Researcher: How can a helical binder cover a face of strands where acidic, polar and hydrophobic side chains intermingle?

The target is a DUF4625 domain-containing protein from Bacteroidota: MKSISKRPLSTVMVISLGILFLASCKKPNDNPDNGNKISMKITVTVTGADQNDQVDFQVSAANHDASQYGAPVWKMNGISQGNQNSIIIDEKSFIGTTKTYVFETVKPFDFGELSITVVNLEGGPIAASYKTEVNGRVETNENVAVAADQSHNKMFTYGSNK

The starting minibinder is: KKRKVLKMLLSNFFDSVDVKFDDDSEEGKAFKKFIKKPLKERLKHQFKRHGIDLPDSLADEIVEVAINHKEKVEAIEEYVLN

Co-folded model of the target and the binder:
């Protein structure tokens, strides 16, 4: 039942918003739903990138319906990023010393996505680390070093279990 | 001829797209519909940084192939690289 089909006790965020739950209740729609919405925290760190490299991290979150449109979706390092479902940062955000960015959804969502492209055309290695916590559990945790002429390309999707 | 950059951009984009939701589920259909715009924005962003203004209709087709028609990757790469 519910914005998708969730189960009780399935999400800590739901418990921490008990007043909100009370105000919106009566959608047991269909079921048990199992608390299908997820909260995400995505931490990315890059060392060694410069203007000649291609480094892209894209984070996305959305619901099945349009309930997220016109409302905030992401914070980055504690600062709201507006209402876009998807945020891209690229090598300009990592030039210089080691930089770390923490993305957090502002509320639970039905889906999430992390995409990574690291292309090292020449020069020293690029080190990238990225970690996704879904409802407090680590689902993705990678550390890679990308040498000259190598690439690292990944996409991870997140949602309630199937 | 130096098409190394175009080949690199296309190959990395196609390698980066891996949608794991089932085509037949409502979740999978919703996700595939949602992700088209973010992927197109990323694709055009990547090309623009290398001085290439990718036509909008070609970007749409590249994204469609990446999500739904991966068997056509070689054909669209040859089309773009010509």
């Amino acid at each position: 039942m519910k914005s998708i089909s969730k189960r009780p006790l399935s999400t800590v965020m739901v418990i921490s918003l008990g007043i909100l739950f009370l105000a919106s209740c009566k959608k047991p729609n269909d079921n048990p739903d199992n608390g299908n919405k997820i909260s995400m925290k995505i931490t990315v760190t890059v060392t060694g990138a410069d203007q000649n490299d291609q480094v892209d991290f894209q984070v996305s979150a959305a619901n099945h319906d349009a309930s997220q449109y016109g409302a905030p979706v992401w914070k980055m390092n504690g600062i709201s990023q507006g209402n876009q479902n998807s945020i891209i940062i690229d090598e300009k955000s990592f030039i210089g010393t080691t930089k770390t960015y923490v993305f957090e959804t502002v509320k639970p969502f039905d889906f999430g996505e992390l995409s990574i492209t690291v292309v090292n055309l020449e020069g020293g290695p690029i080190a990238a680390s990225y970690k996704t916590e879904v409802n407090g559990r680590v689902e993705t945790n990678e550390n890679v070093a990308v040498a000259a002429d190598q690439s690292h390309n990944k996409m991870f999707t997140y949602g309630s279990n199937k | 001829k130096k098409r190394k950059v175009l080949k690199m951009l296309l190959s990395n984009f196609f390698d980066s797209v891996d949608v794991k939701f089932d085509d037949d589920s409502e979740e999978g259909k919703a996700f595939k519909k949602f992700i088209k715009k973010p992927l197109k924005e990323r694709l055009k962003h990547q090309f623009k940084r290398h001085g290439i203004d990718l036509p909008d209709s070609l970007a749409d087709e590249i994204v469609e192939v990446a999500i739904n028609h991966k068997e056509k990757v070689e054909a669209i790469e040859e089309y773009v690289l010509n």

Modeller: All structures and mutation effects here are inferred from predictions, not measured. Positions refer to the binder, while residues named like F111 are the target's. Each variant builds on the reference, the best design so far, and is compared with it.

Researcher: What about D to E at position 18, E to K at 27 and R to N at 49?

Modeller: The first two only graze the target, while the arginine salt-bridges D90 and E91. This variant is predicted to bind more weakly. Asparagine loses those bridges, which may contribute, though the pose also shifts.

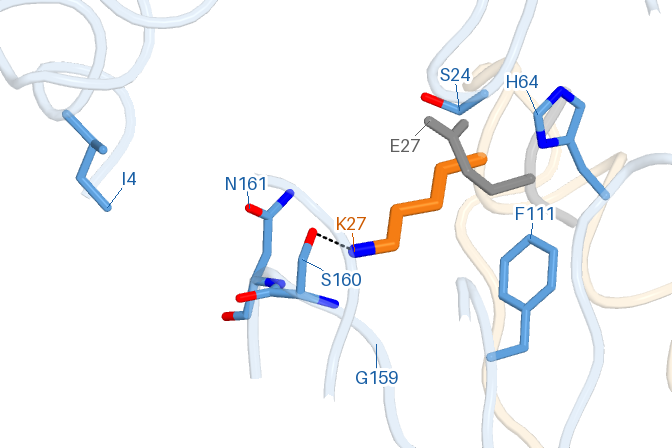
E to K at position 27 near H64 and F111, with the old side chain gray, the new orange and target residues blue. Here and below, any dashes link polar atoms that lie close in one sampled model; the text counts only contacts that most of the models share.

Researcher: And D to Y at position 22, F to T at 34 and H to F at 50?

Modeller: Only position 34 has substantial contacts, with S60, A62 and N85. Predicted binding is far weaker. Threonine touches F111 instead and tyrosine reaches K162; losing the ring at 34 is the likely cost.

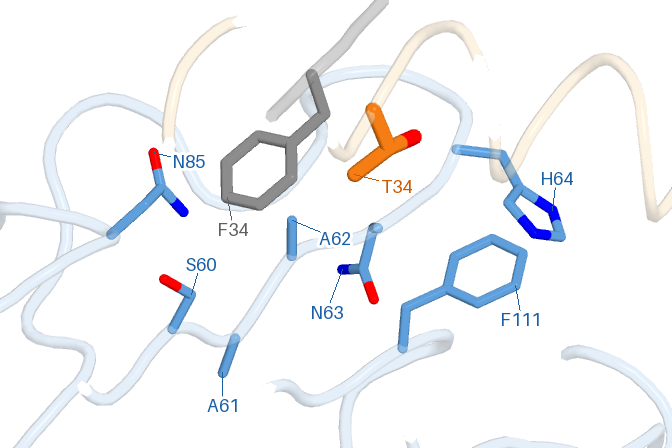
F to T at position 34, with S60, A62 and F111.

Researcher: F to M at position 21, D to Y at 22 and R to N at 49?

Modeller: Phenylalanine rests on T157, position 22 is free, and arginine pairs with D90 and E91. The set is predicted to destabilize the complex. Asparagine hydrogen-bonds to E91 and K92, but methionine leaves T157, so reduced packing may matter.

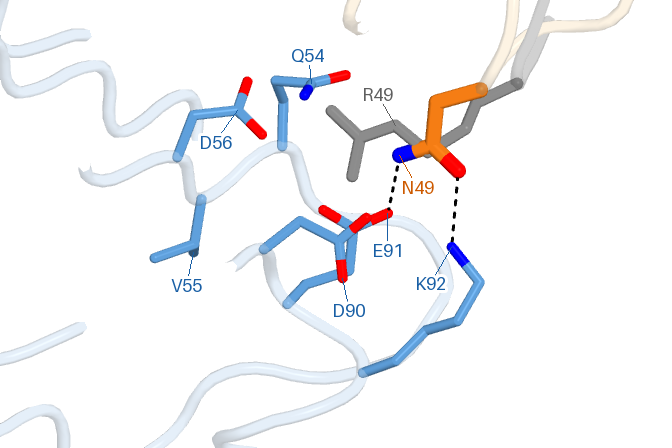
R to N at position 49, with D90, E91 and K92.

Researcher: L to I at position 9, D to T at 15 and L to V at 39?

Modeller: The leucines brush Q54 and Q58, and aspartate lies against N153. Predicted binding is about unchanged. Valine gains M155, perhaps offsetting looser contact at 9 and 15.

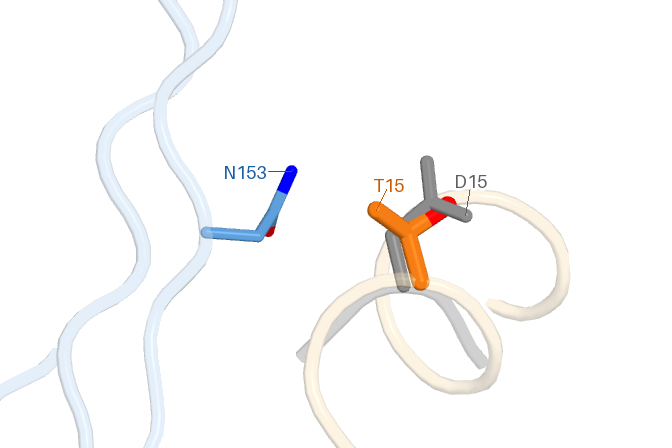
D to T at position 15, with N153.

Researcher: How about M to Q at position 8, I to V at 35 and R to E at 49?

Modeller: Methionine skims V119, isoleucine meets E113 and M155, and arginine has its salt bridges. The complex is predicted to be about as stable. Valine keeps M155, while glutamate sits near the like charges of D56, D90 and E91. The contacts don't explain this tolerance, but the bridges appear dispensable.

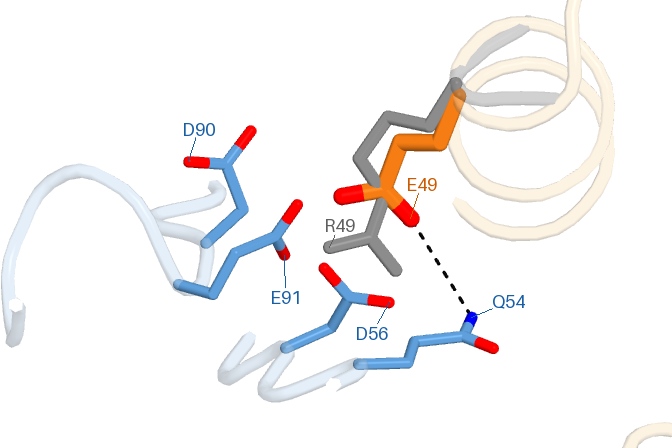
R to E at position 49, with D56, D90 and E91.

Researcher: K to R at position 4, N to Q at 12 and P to I at 38?

Modeller: Lysine has no steady partner, asparagine hydrogen-bonds to S151 and N153, and proline touches S86, with a backbone bond to Q58. This variant is predicted to bind more tightly and becomes the reference. Arginine salt-bridges D149, glutamine holds N153, and isoleucine keeps the Q58 bond while covering S60 and E113. Both the charge pair and the packing could help.

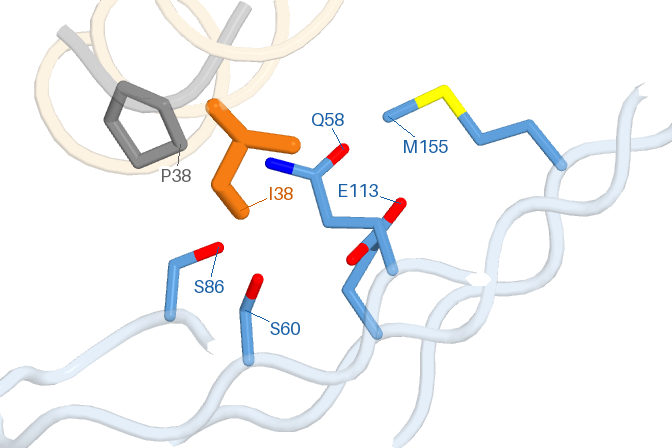
P to I at position 38, with Q58, S60 and E113.

Researcher: R to N at position 4, M to Y at 8 and A to N at 30?

Modeller: Arginine pairs with D149, methionine meets V119, and alanine touches H64 and F111. Weaker binding is predicted. Tyrosine retains V119, so the lost D149 bridge and lost F111 contact at 30 are likelier causes.

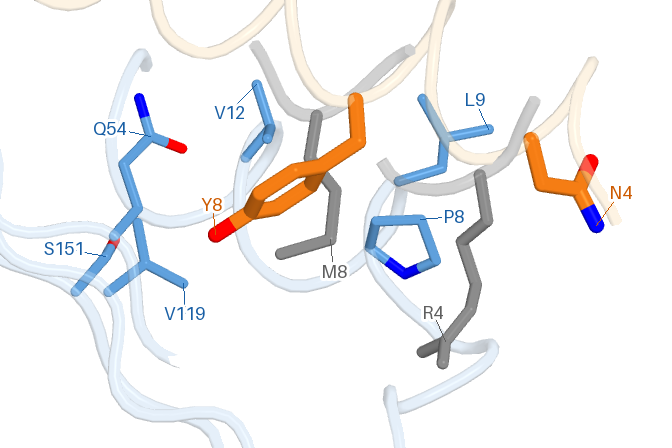
M to Y at position 8 and R to N at 4, with V119 and S151.

Researcher: L to A at position 9, I to Y at 38 and E to F at 41?

Modeller: Leucine contacts Q54, isoleucine covers S60 and E113, and glutamate hydrogen-bonds to S86. These mutations are predicted to destabilize the complex greatly. Tyrosine trades E113 for N85 and S86, phenylalanine lies on S86 and I88, and alanine scarcely reaches Q54. Two bulky rings may suit this largely polar patch poorly.

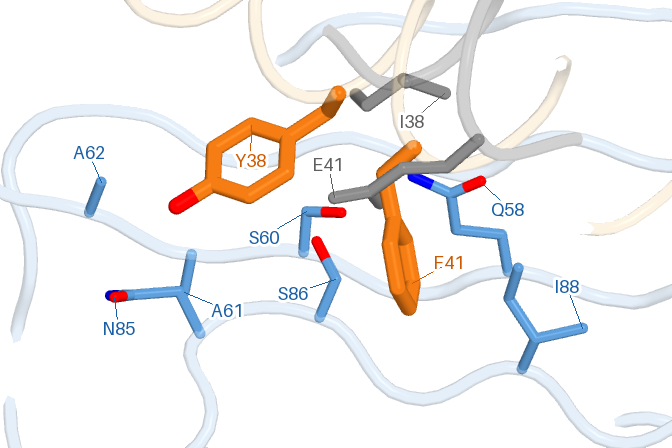
I to Y at position 38 and E to F at 41, with S60, S86 and I88.

Researcher: D to N at position 18, L to I at 43 and H to R at 50?

Modeller: Only histidine engages the target, hydrogen-bonding to Q54. The trio is predicted to stabilize the complex and joins the reference. Arginine keeps Q54 and adds hydrogen bonds to the backbone of N52 and D53. Its reach plausibly helps, although the other two, still without contacts, could act through the binder's fold.

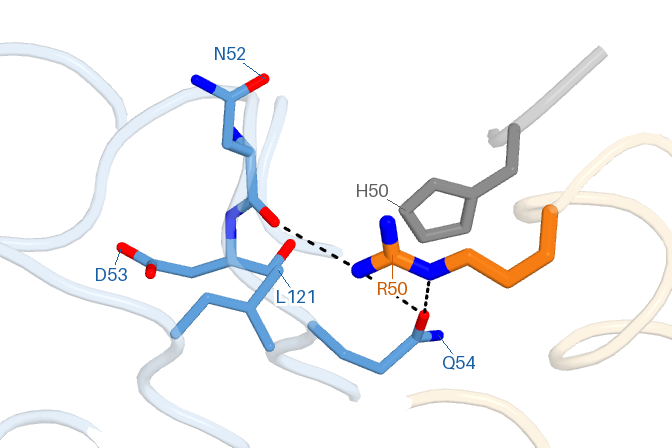
H to R at position 50, with N52, D53 and Q54.

Researcher: What of F to D at position 31, K to R at 33 and L to F at 39?

Modeller: Phenylalanine lies against F111 and T157, lysine is free, and leucine meets M155. The variant is predicted to bind far more weakly. Position 39 keeps M155, while aspartate touches F111 and bonds to H64 but loses T157. Putting charge where a ring packed is probably costly.

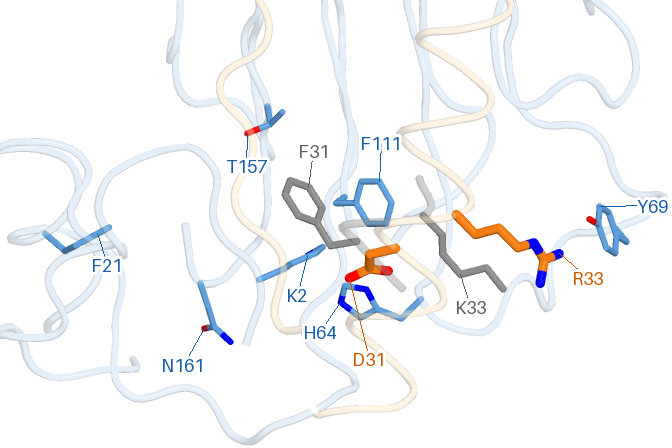
F to D at position 31 and K to R at 33, with H64, F111 and T157.

Researcher: G to V at position 28, E to Q at 41 and R to Q at 49?

Modeller: Glycine lacks contacts, glutamate bonds to S86, and arginine engages E91 and the Q51 backbone. Predicted binding weakens. Position 41 keeps S86, and 49 hydrogen-bonds to Q54, D56, D90 and E91, so the contacts offer no clear explanation.

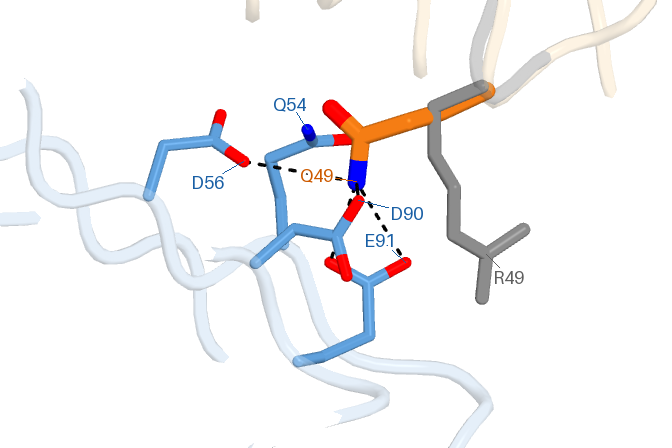
R to Q at position 49, with Q54, D56, D90 and E91.

Researcher: R to F at position 4, E to A at 27 and F to A at 34?

Modeller: Arginine bridges to D149, glutamate touches F111 near the like-charged D110, and phenylalanine spans S60 to A62 and F111 to E113. A less stable complex is predicted. Position 27 moves to H64, the bridge disappears, and 34 keeps only F111. Those losses probably outweigh any relief of repulsion.

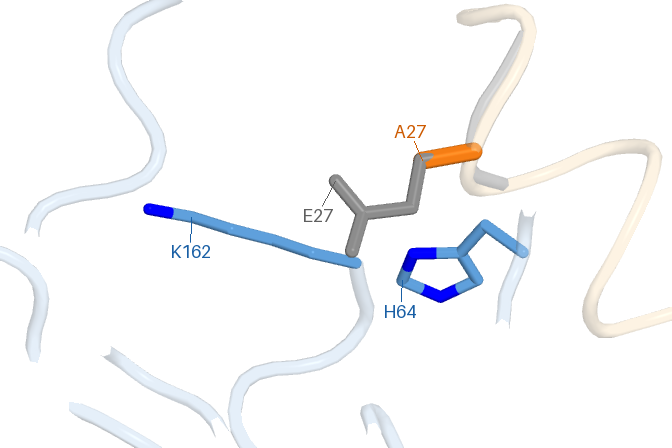
E to A at position 27, with H64 and K162.

Researcher: Q to N at position 12, F to Y at 34 and R to K at 50?

Modeller: Glutamine contacts S151 and N153, phenylalanine covers its broad patch, and arginine bonds to N52, D53 and Q54. Together these are predicted to weaken binding. Asparagine keeps both partners, but tyrosine covers less and lysine loses the hydrogen bonds, suggesting that exact shape matters.

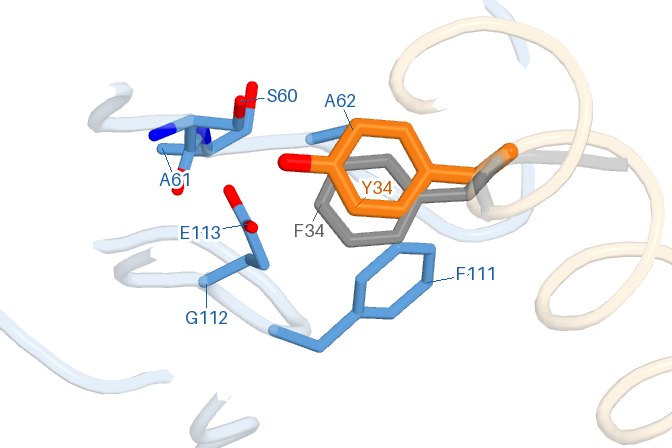
F to Y at position 34, with S60, A62 and F111.

Researcher: R to F at position 4, E to F at 27 and F to V at 31?

Modeller: Arginine holds D149, and the other two touch F111, with 31 also on T157. This variant is predicted to bind more weakly. The ring at 27 finds H64 and D110, apparently too little to replace the lost D149 and T157 contacts.

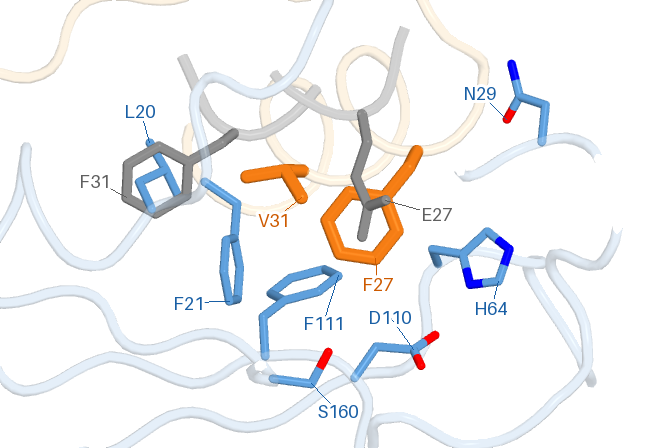
E to F at position 27 and F to V at 31, with H64, D110 and F111.

Researcher: A to Y at position 30, E to K at 41 and R to T at 42?

Modeller: Alanine sits against H64 and F111, glutamate bonds to S86, and arginine to S115. The combination is predicted to destabilize the complex. Tyrosine exchanges F111 for D65, lysine bonds to the S86 backbone, and threonine to Q58. Losing F111 and S115 there may be responsible.

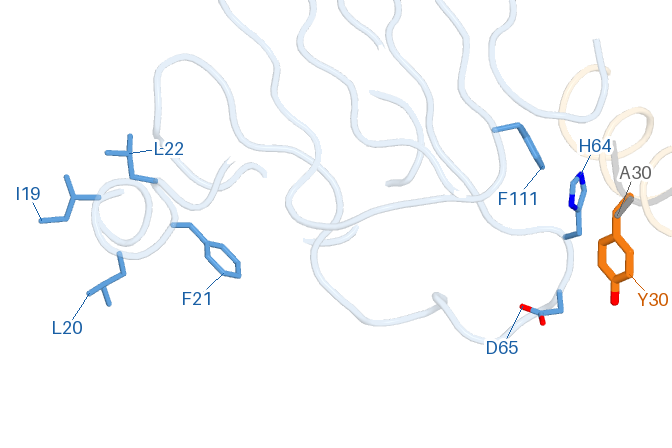
A to Y at position 30, with H64, D65 and F111.

Researcher: Which design is best overall?

Modeller: The one carrying R at positions 4 and 50, Q at 12, N at 18, and I at 38 and 43. It has a confidently modelled interface and is predicted to bind more tightly than the start.

Its sequence is: KKRRVLKMLLSQFFDSVNVKFDDDSEEGKAFKKFIKKILKERIKHQFKRRGIDLPDSLADEIVEVAINHKEKVEAIEEYVLN

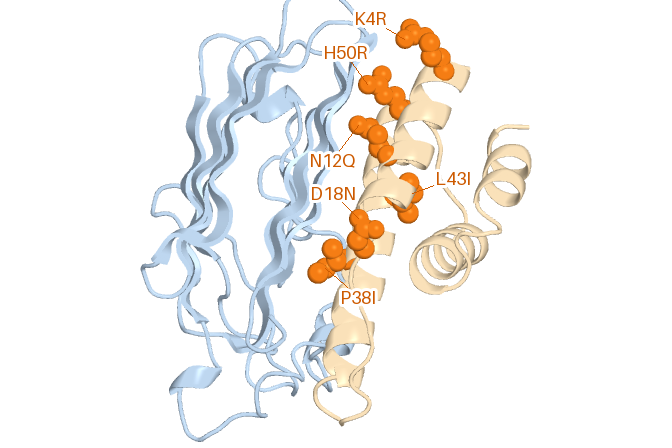
The final complex, with the target pale blue, the binder pale orange and mutated side chains as orange spheres.

Researcher: What does this target want from a binder?

Modeller: Mutations come in groups, so individual roles are inferred. The predictions favor a hydrophobic center: phenylalanines at 31 and 34 around F111, a small residue at 30, isoleucine at 38 over S60 and E113, and aliphatic side chains at 35 and 39 on M155. Around it they favor arginines, at 4 for D149, 42 for S115 and 50 for the N52 and D53 backbone. Charge at 49 matters less clearly. They disfavor variants that shrink or add polarity to the central rings, put aromatics at both 38 and 41, or remove those three arginines.